The target is an SH3 beta-barrel fold-containing protein from Bacteroides.

Target sequence: MKKNFRHDVMSLAHRIFSLAQMSWSIALKKAWLIVKLITKMHKGVASFQYQKTDGSIRSAQGTLLKSITDLLVNGNGKSNDKTVAYFDIEKQAFRCFKIENILTIA

Starting binder: DEFDFFLDVLDVLDDEEGEEYQQYNRDYLMADRRGDDRLSDYYWEKIMRLMKRAAKRYEKEEKKKKKKKKKQ

Structure prediction before any mutation:
Amino acid sequence: MKKNFRHDVMSLAHRIFSLAQMSWSIALKKAWLIVKLITKMHKGVASFQYQKTDGSIRSAQGTLLKSITDLLVNGNGKSNDKTVAYFDIEKQAFRCFKIENILTIA
Amino acid sequence: DEFDFFLDVLDVLDDEEGEEYQQYNRDYLMADRRGDDRLSDYYWEKIMRLMKRAAKRYEKEEKKKKKKKKKQ
């Protein structure tokens, strides 16, 4: 396993664990899903589900392809330590979700 | 994938294995944060050896369960 991948997953798991009450095993699984999802989105369109802040579940198709992200010069669509940003294919806009709210990827 | 293996085994650790994992994990994260690659790789190797040991224990226990069911 590459050191950067290992670092990213373990660091993100610690962050999820500190932000939300869940077991370390669950936090690790969510961290792994996030890193895998971001990797897929840089290569193309990924399908995934997450829980929105209102408790409902969003089934999304999203991408972070550089050709699309380069079209946004004002900084929209940037992720931070607590969220993942993605370009939503259906909504035709950047959206984000909290890292602890990831559920599945396809 | 090596990480999928790690995650699967983490779910089946017994209490003693879990305590040992937490000790190595704390040391790994501290070393990694400081950029001490030699030390972080050392503790990662400790974690992965622990996971391999736990997987062997779990597989042995599952084989015993299958033998008991076949004898019934």

All structures and binding outcomes described here are computed predictions, not measurements.

The first step is E2L, which is predicted to be highly beneficial for binding. The starting binder has no reliable placement on the target, whereas the variant docks with Leu2, in its first helix, against target Phe5. A nonpolar side chain plausibly suits that aromatic ring better than a charged glutamate does. E2L becomes the reference.

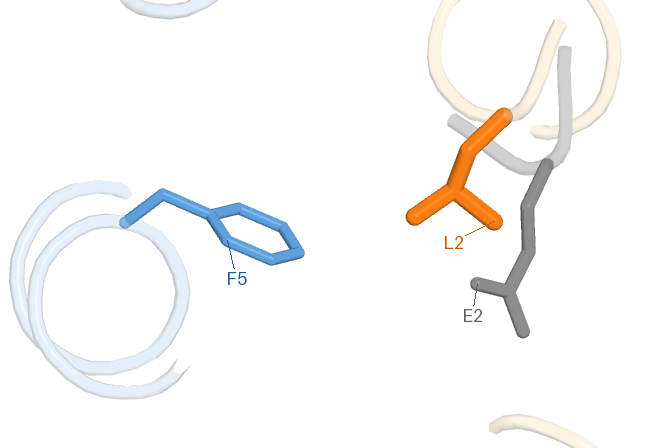
E2L beside target Phe5, with the old binder laid onto the new pose; the old side chain is gray, the new one orange and target residues blue. Dashes in these pictures mark polar contacts in a single prediction; some don't hold up in repeat predictions, and the text doesn't count them.

When D41S/W44Q goes into the binder's third helix, predicted affinity falls sharply. In the reference, Asp41 forms salt bridges with target Lys3 and Arg6, and Trp44 lies against target Phe5, Arg6, Met10 and Trp32. The variant has no dependable docking. Losing either the negative charge or the broad aromatic surface could be responsible.

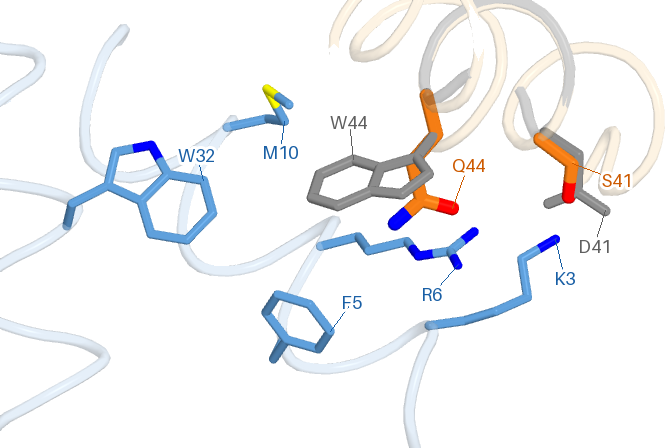
D41S/W44Q laid onto the earlier pose, with target Lys3, Phe5, Arg6, Met10 and Trp32.

For F3M/D32E, the predicted outcome is a large loss of affinity. Binder Phe3, in the first helix, rests on target Trp32, Val35, Lys36 and Thr39, while Asp32, in the second, hydrogen bonds to target His7. With both replaced, the placement becomes uncertain. Methionine lacks the flat ring and glutamate may overreach the histidine, but their effects cannot be separated.

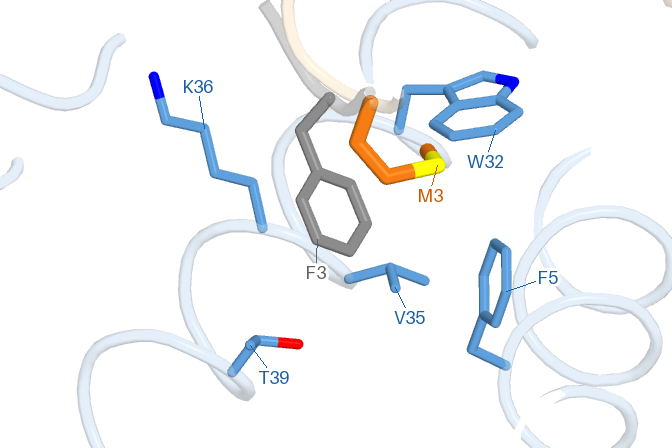
F3M laid onto the earlier pose, with target Phe5, Trp32, Val35, Lys36 and Thr39.

The F3Y/Y28F variant is predicted to bind the target much worse. It adds a hydroxyl to the ring at binder position 3, by target Trp32 and Val35, and removes one from Tyr28, a second-helix residue lying on target Arg6 and Met10. No convincing complex results, which suggests that at least one of these sites needs more than just an aromatic ring.

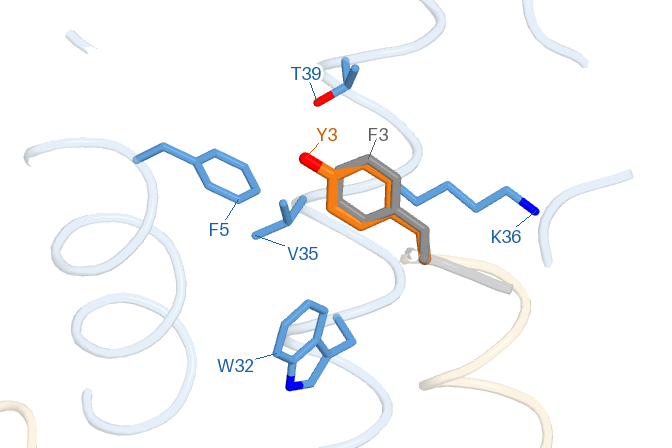
F3Y with target Phe5, Trp32, Val35, Lys36 and Thr39.

F3L is flagged for a large predicted affinity loss. This step changes binder Phe3 alone, and that is enough to unsettle the docking. Leucine is hydrophobic too, so the patch around target Trp32 seems to want the particular size and flat shape of phenylalanine.

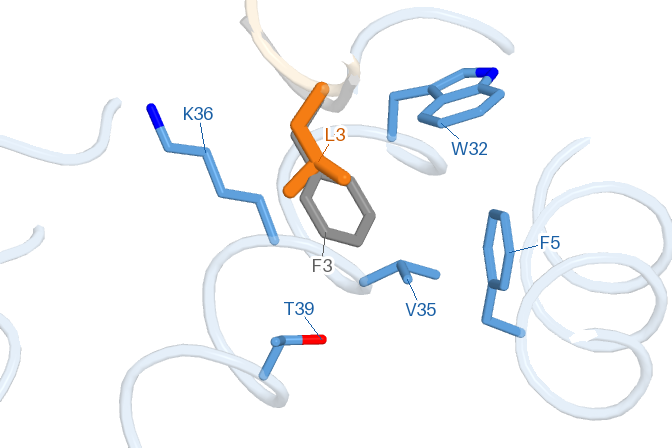
F3L laid onto the earlier pose, with target Phe5, Trp32, Val35, Lys36 and Thr39.

For binding to the target, D37K is predicted to be severely detrimental. Asp37, in the binder's third helix, makes a salt bridge with target Lys3, and the variant finds no stable placement. Reversing the charge probably turns attraction into repulsion on a stretch of target that also carries Arg6.

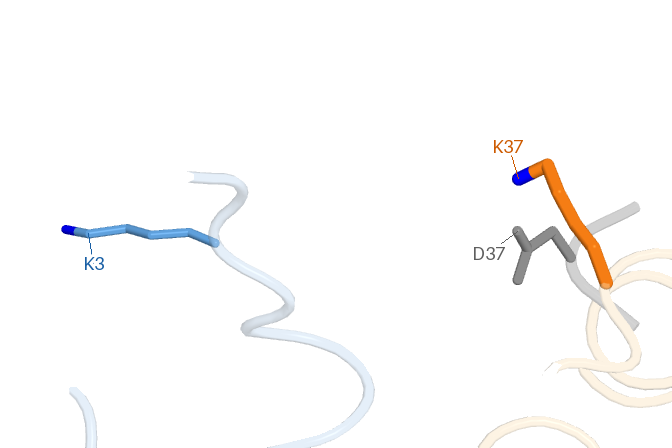
D37K with target Lys3.

With Y28L/L29F in the binder, modelled affinity drops steeply. These second-helix neighbors share target Met10, with Tyr28 also touching target Arg6 and Leu29 target Ser11. The step moves the aromatic ring one position along, and reliable docking disappears. Leucine may underfill the first site, or phenylalanine may crowd the second.

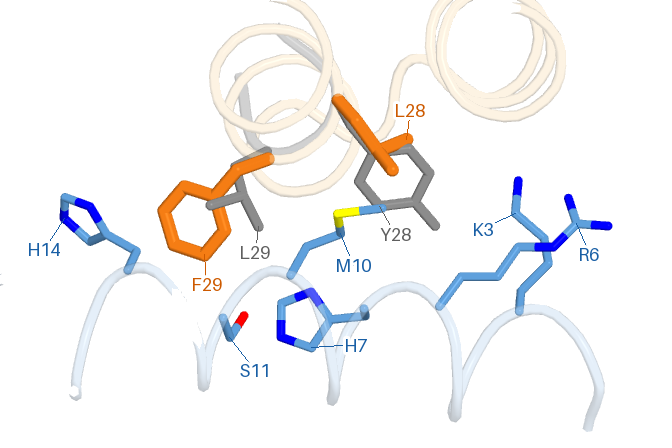
Y28L/L29F laid onto the earlier pose, with target Lys3, Arg6, His7, Met10, Ser11 and His14.

The predicted result of L7I/A54I is a gain of affinity. The binder shifts on the target: where Leu7 in its first helix touched target Trp32 and Leu33, Ile7 sits against target Leu28 and Lys29 and makes a backbone hydrogen bond to target Ser25. Position 54, in the third helix, has no lasting target contact before or after.

In the new arrangement, binder Asp1 reaches target Trp32 and binder Phe6 reaches target Leu28. Binder Phe3 trades target Val35 and Lys36 for Val9, and binder Leu2 leaves target Phe5. Isoleucine's branched shape may favor this seating, although an indirect contribution from Ile54 cannot be excluded. Both substitutions are carried into the new reference.

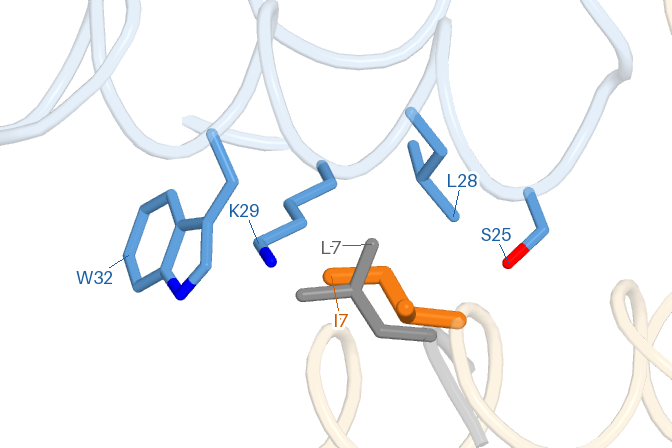
L7I with target Ser25, Leu28, Lys29 and Trp32, the old binder laid onto the new pose.

The L10K variant is expected to bind far more weakly. Leu10, one turn along the binder's first helix from Ile7, nestles against target Trp24, Ser25 and Leu28. With lysine there, the complex is no longer well defined, probably because a charge is costly to bury on this largely nonpolar patch.

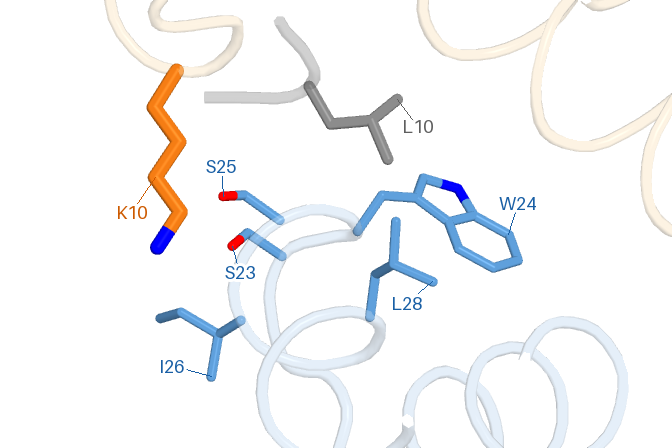
L10K laid onto the earlier pose, with target Ser23, Trp24, Ser25, Ile26 and Leu28.

Y28W/W44Y draws a flag for a major drop in predicted affinity. Binder Tyr28 and Trp44 both press on target Arg6 and Met10, from different helices, and exchanging their rings leaves no trustworthy placement. The overall composition is unchanged, so the fit appears to depend on which ring sits where.

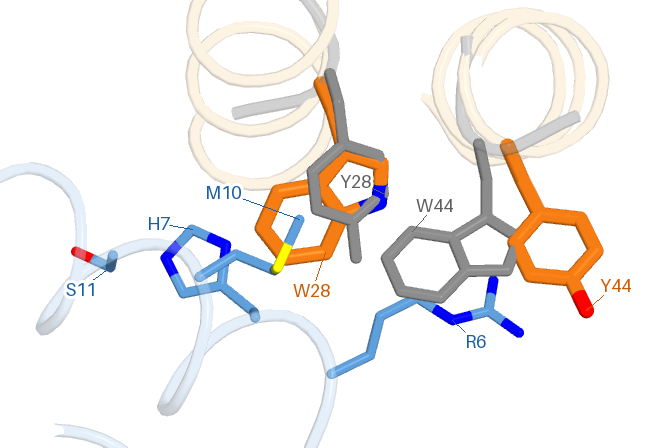
Y28W/W44Y laid onto the earlier pose, with target Arg6, His7, Met10 and Ser11.

F3D/N25S is computed to be strongly detrimental to binding. Binder Phe3 lies on target Val9 and Trp32, whereas Asp3 touches only target Phe5. In the second helix, Asn25 merely grazes target Met10, His14 and Trp24, while Ser25 contacts Met10 and hydrogen bonds to His14. Binder Asp4 gains a salt bridge with target Lys36, but binder Ile7 loses its backbone bond to target Ser25. The new polar contacts probably cannot make up for the missing ring, a reading consistent with F3L.

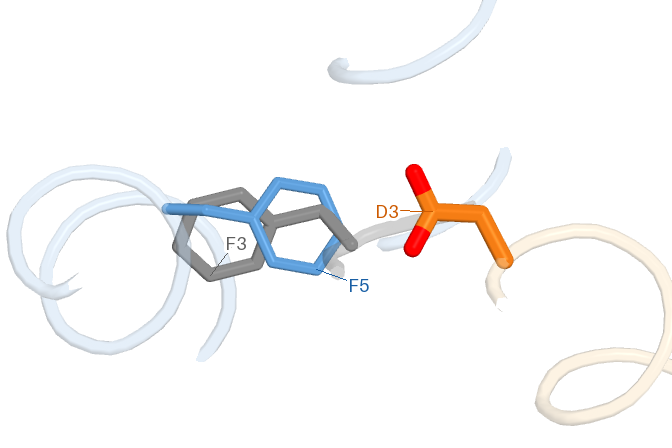
F3D with target Phe5, the old binder laid onto the new pose.

When E17Q/R57E is introduced, predicted affinity falls. Neither position, in the binder's second and third helices respectively, holds a steady target contact in either form, so local contacts do not explain the result. The binder does shift, partly undoing the rearrangement seen with L7I/A54I. Its Leu2 returns to target Phe5 and its Phe3 to target Val35 and Lys36, while the newer contacts with target Val9, Leu28 and Trp32 made by binder Phe3, Phe6 and Asp1 go.

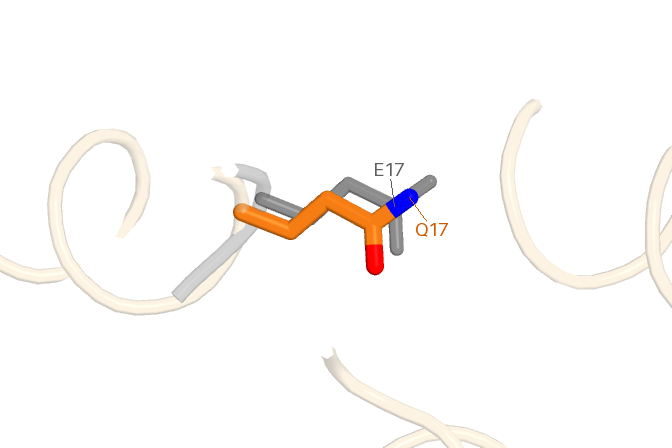
E17Q with the old binder laid onto the new pose; no target residue is close enough to be drawn.

For R26H/Y28W, the prediction is a loss of affinity. In the binder's second helix, Arg26 only brushes target His14, and His26 has no persistent contact. Trp28 keeps the tyrosine's contacts with target Arg6 and Met10 and adds His7. Binder Phe3 and Phe6 move onto target Met10, but binder Tyr21 leaves it, and binder Leu13 and Asp1 leave target Trp24 and Trp32 respectively. The larger ring may disturb the surrounding fit, though this step does not isolate it.

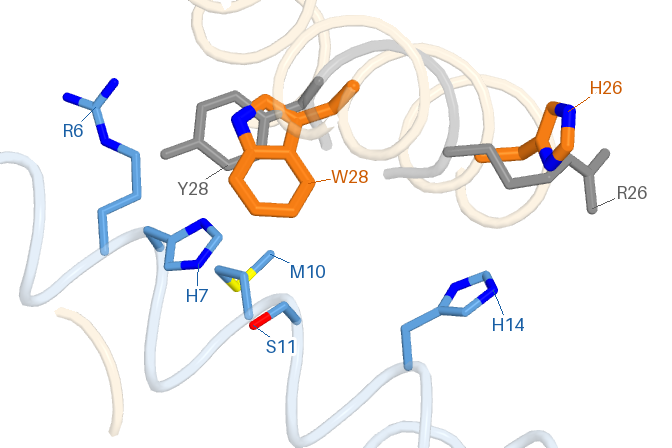
R26H/Y28W with target Arg6, His7, Met10, Ser11 and His14.

The F6M/G18V variant is predicted to bind the target better. Phe6, in the binder's first helix, rests on target Leu28, while Met6 spans both Leu28 and Met10. In the second helix, Gly18 skims target Trp24 and Val18 makes no regular contact. Elsewhere, binder Phe3 adds target Phe5, Ile7 adds target Trp32, and Gln22 hydrogen bonds to target Trp24. Binder Leu13, Tyr21 and Leu29 lose contact with target Trp24, Met10 and His7, respectively.

Flexible methionine may fit between the two target side chains better than a rigid ring, and replacing glycine may steady the second helix. Neither substitution is tested alone, and both are kept in the new reference.

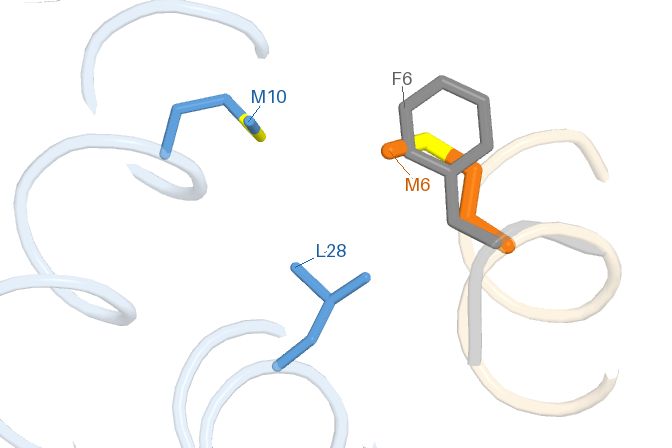
F6M with target Met10 and Leu28.

The flag on I7T/Y28F is a large fall in expected affinity. Binder Thr7 keeps the backbone bond to target Ser25 and the contacts with Leu28 and Lys29, but no longer reaches target Trp32. Binder Phe28 still lies on target Arg6 and Met10 and adds His7, yet lacks the tyrosine's hydrogen bond to Arg6. Binder Ser40 loses its bond to that arginine too. Reduced nonpolar cover at one site and fewer polar partners at the other could each contribute.

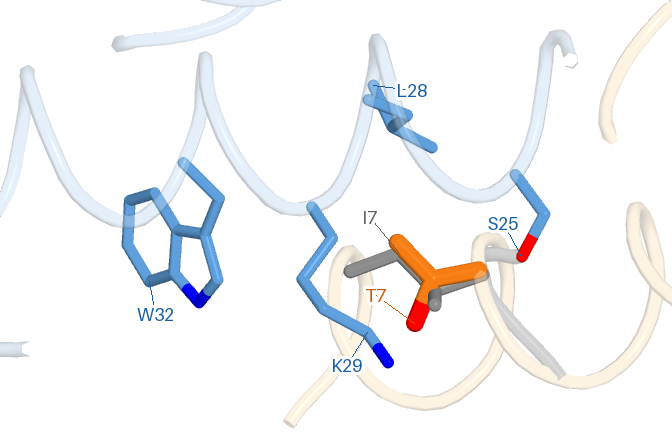
I7T with target Ser25, Leu28, Lys29 and Trp32.

For binding, F3Y/Q22I is predicted to be very detrimental. Binder Phe3 now sits among target Phe5, Val9 and Trp32, and Gln22 both touches and hydrogen bonds to target Trp24. The variant cannot be placed with confidence. Tyrosine brings a hydroxyl into a nonpolar site, and an isoleucine side chain cannot hydrogen bond, so either may be costly.

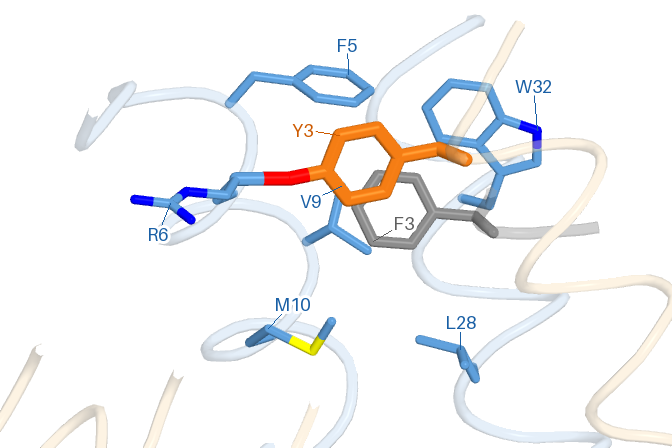
F3Y with target Phe5, Arg6, Val9, Met10, Leu28 and Trp32.

When Y28E/D41Q goes into the binder, computed affinity falls a long way. Both original residues engage target Arg6, Tyr28 by a hydrogen bond and Asp41 by a salt bridge, and Tyr28 also covers target Met10. The variant has no settled docking. Glutamate could in principle pair with the arginine, but moving the charge there apparently does not compensate for the lost ring and original salt bridge.

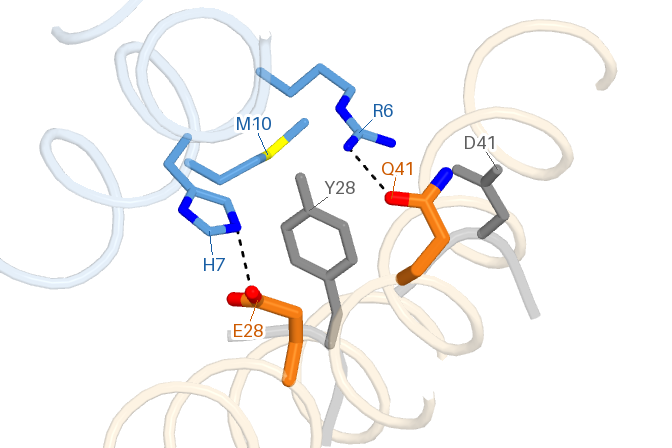
Y28E/D41Q with target Arg6, His7 and Met10.

The best design overall carries E2L, F6M, L7I, G18V and A54I. It is predicted to bind far better than the starting binder, with a confidently modelled interface.

Final binder: DLFDFMIDVLDVLDDEEVEEYQQYNRDYLMADRRGDDRLSDYYWEKIMRLMKRIAKRYEKEEKKKKKKKKKQ

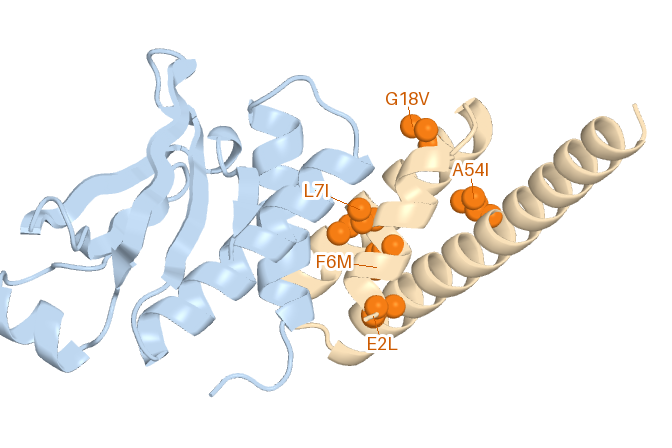
The final complex, with the target pale blue, the binder pale orange and side chains that differ from the start as orange spheres.

The predictions favor a binder that covers the nonpolar surface of the target's helices with closely fitted side chains. On the binder's first helix, that means phenylalanine at position 3 against target Phe5, Val9 and Trp32, methionine at 6 across target Met10 and Leu28, isoleucine at 7 by target Leu28, Lys29 and Trp32, and leucine at 10 by target Trp24 and Leu28. Leu2 is worth keeping for its early benefit, although it has no contact in the final model.

Around target Arg6 and Met10, the models favor rings supported by polar partners: binder Tyr28 and Trp44 for cover, Tyr28 and Ser40 for hydrogen bonds to the arginine, and Asp41 for a salt bridge. Binder Leu29 lies on target Met10, Ser11 and His14, Asp32 bonds to target His7, and Tyr21, Gln22 and Asn25 meet target Trp24.

The predictions argue most directly against leucine at binder position 3 and lysine at 10 or 37, since each is tested alone. Every variant replacing Phe3, Tyr28, Asp41 or Trp44 also fares worse, although most of that evidence comes from paired substitutions. Even similar side chains are risky at these sites, and a new contact does not by itself signal better predicted binding.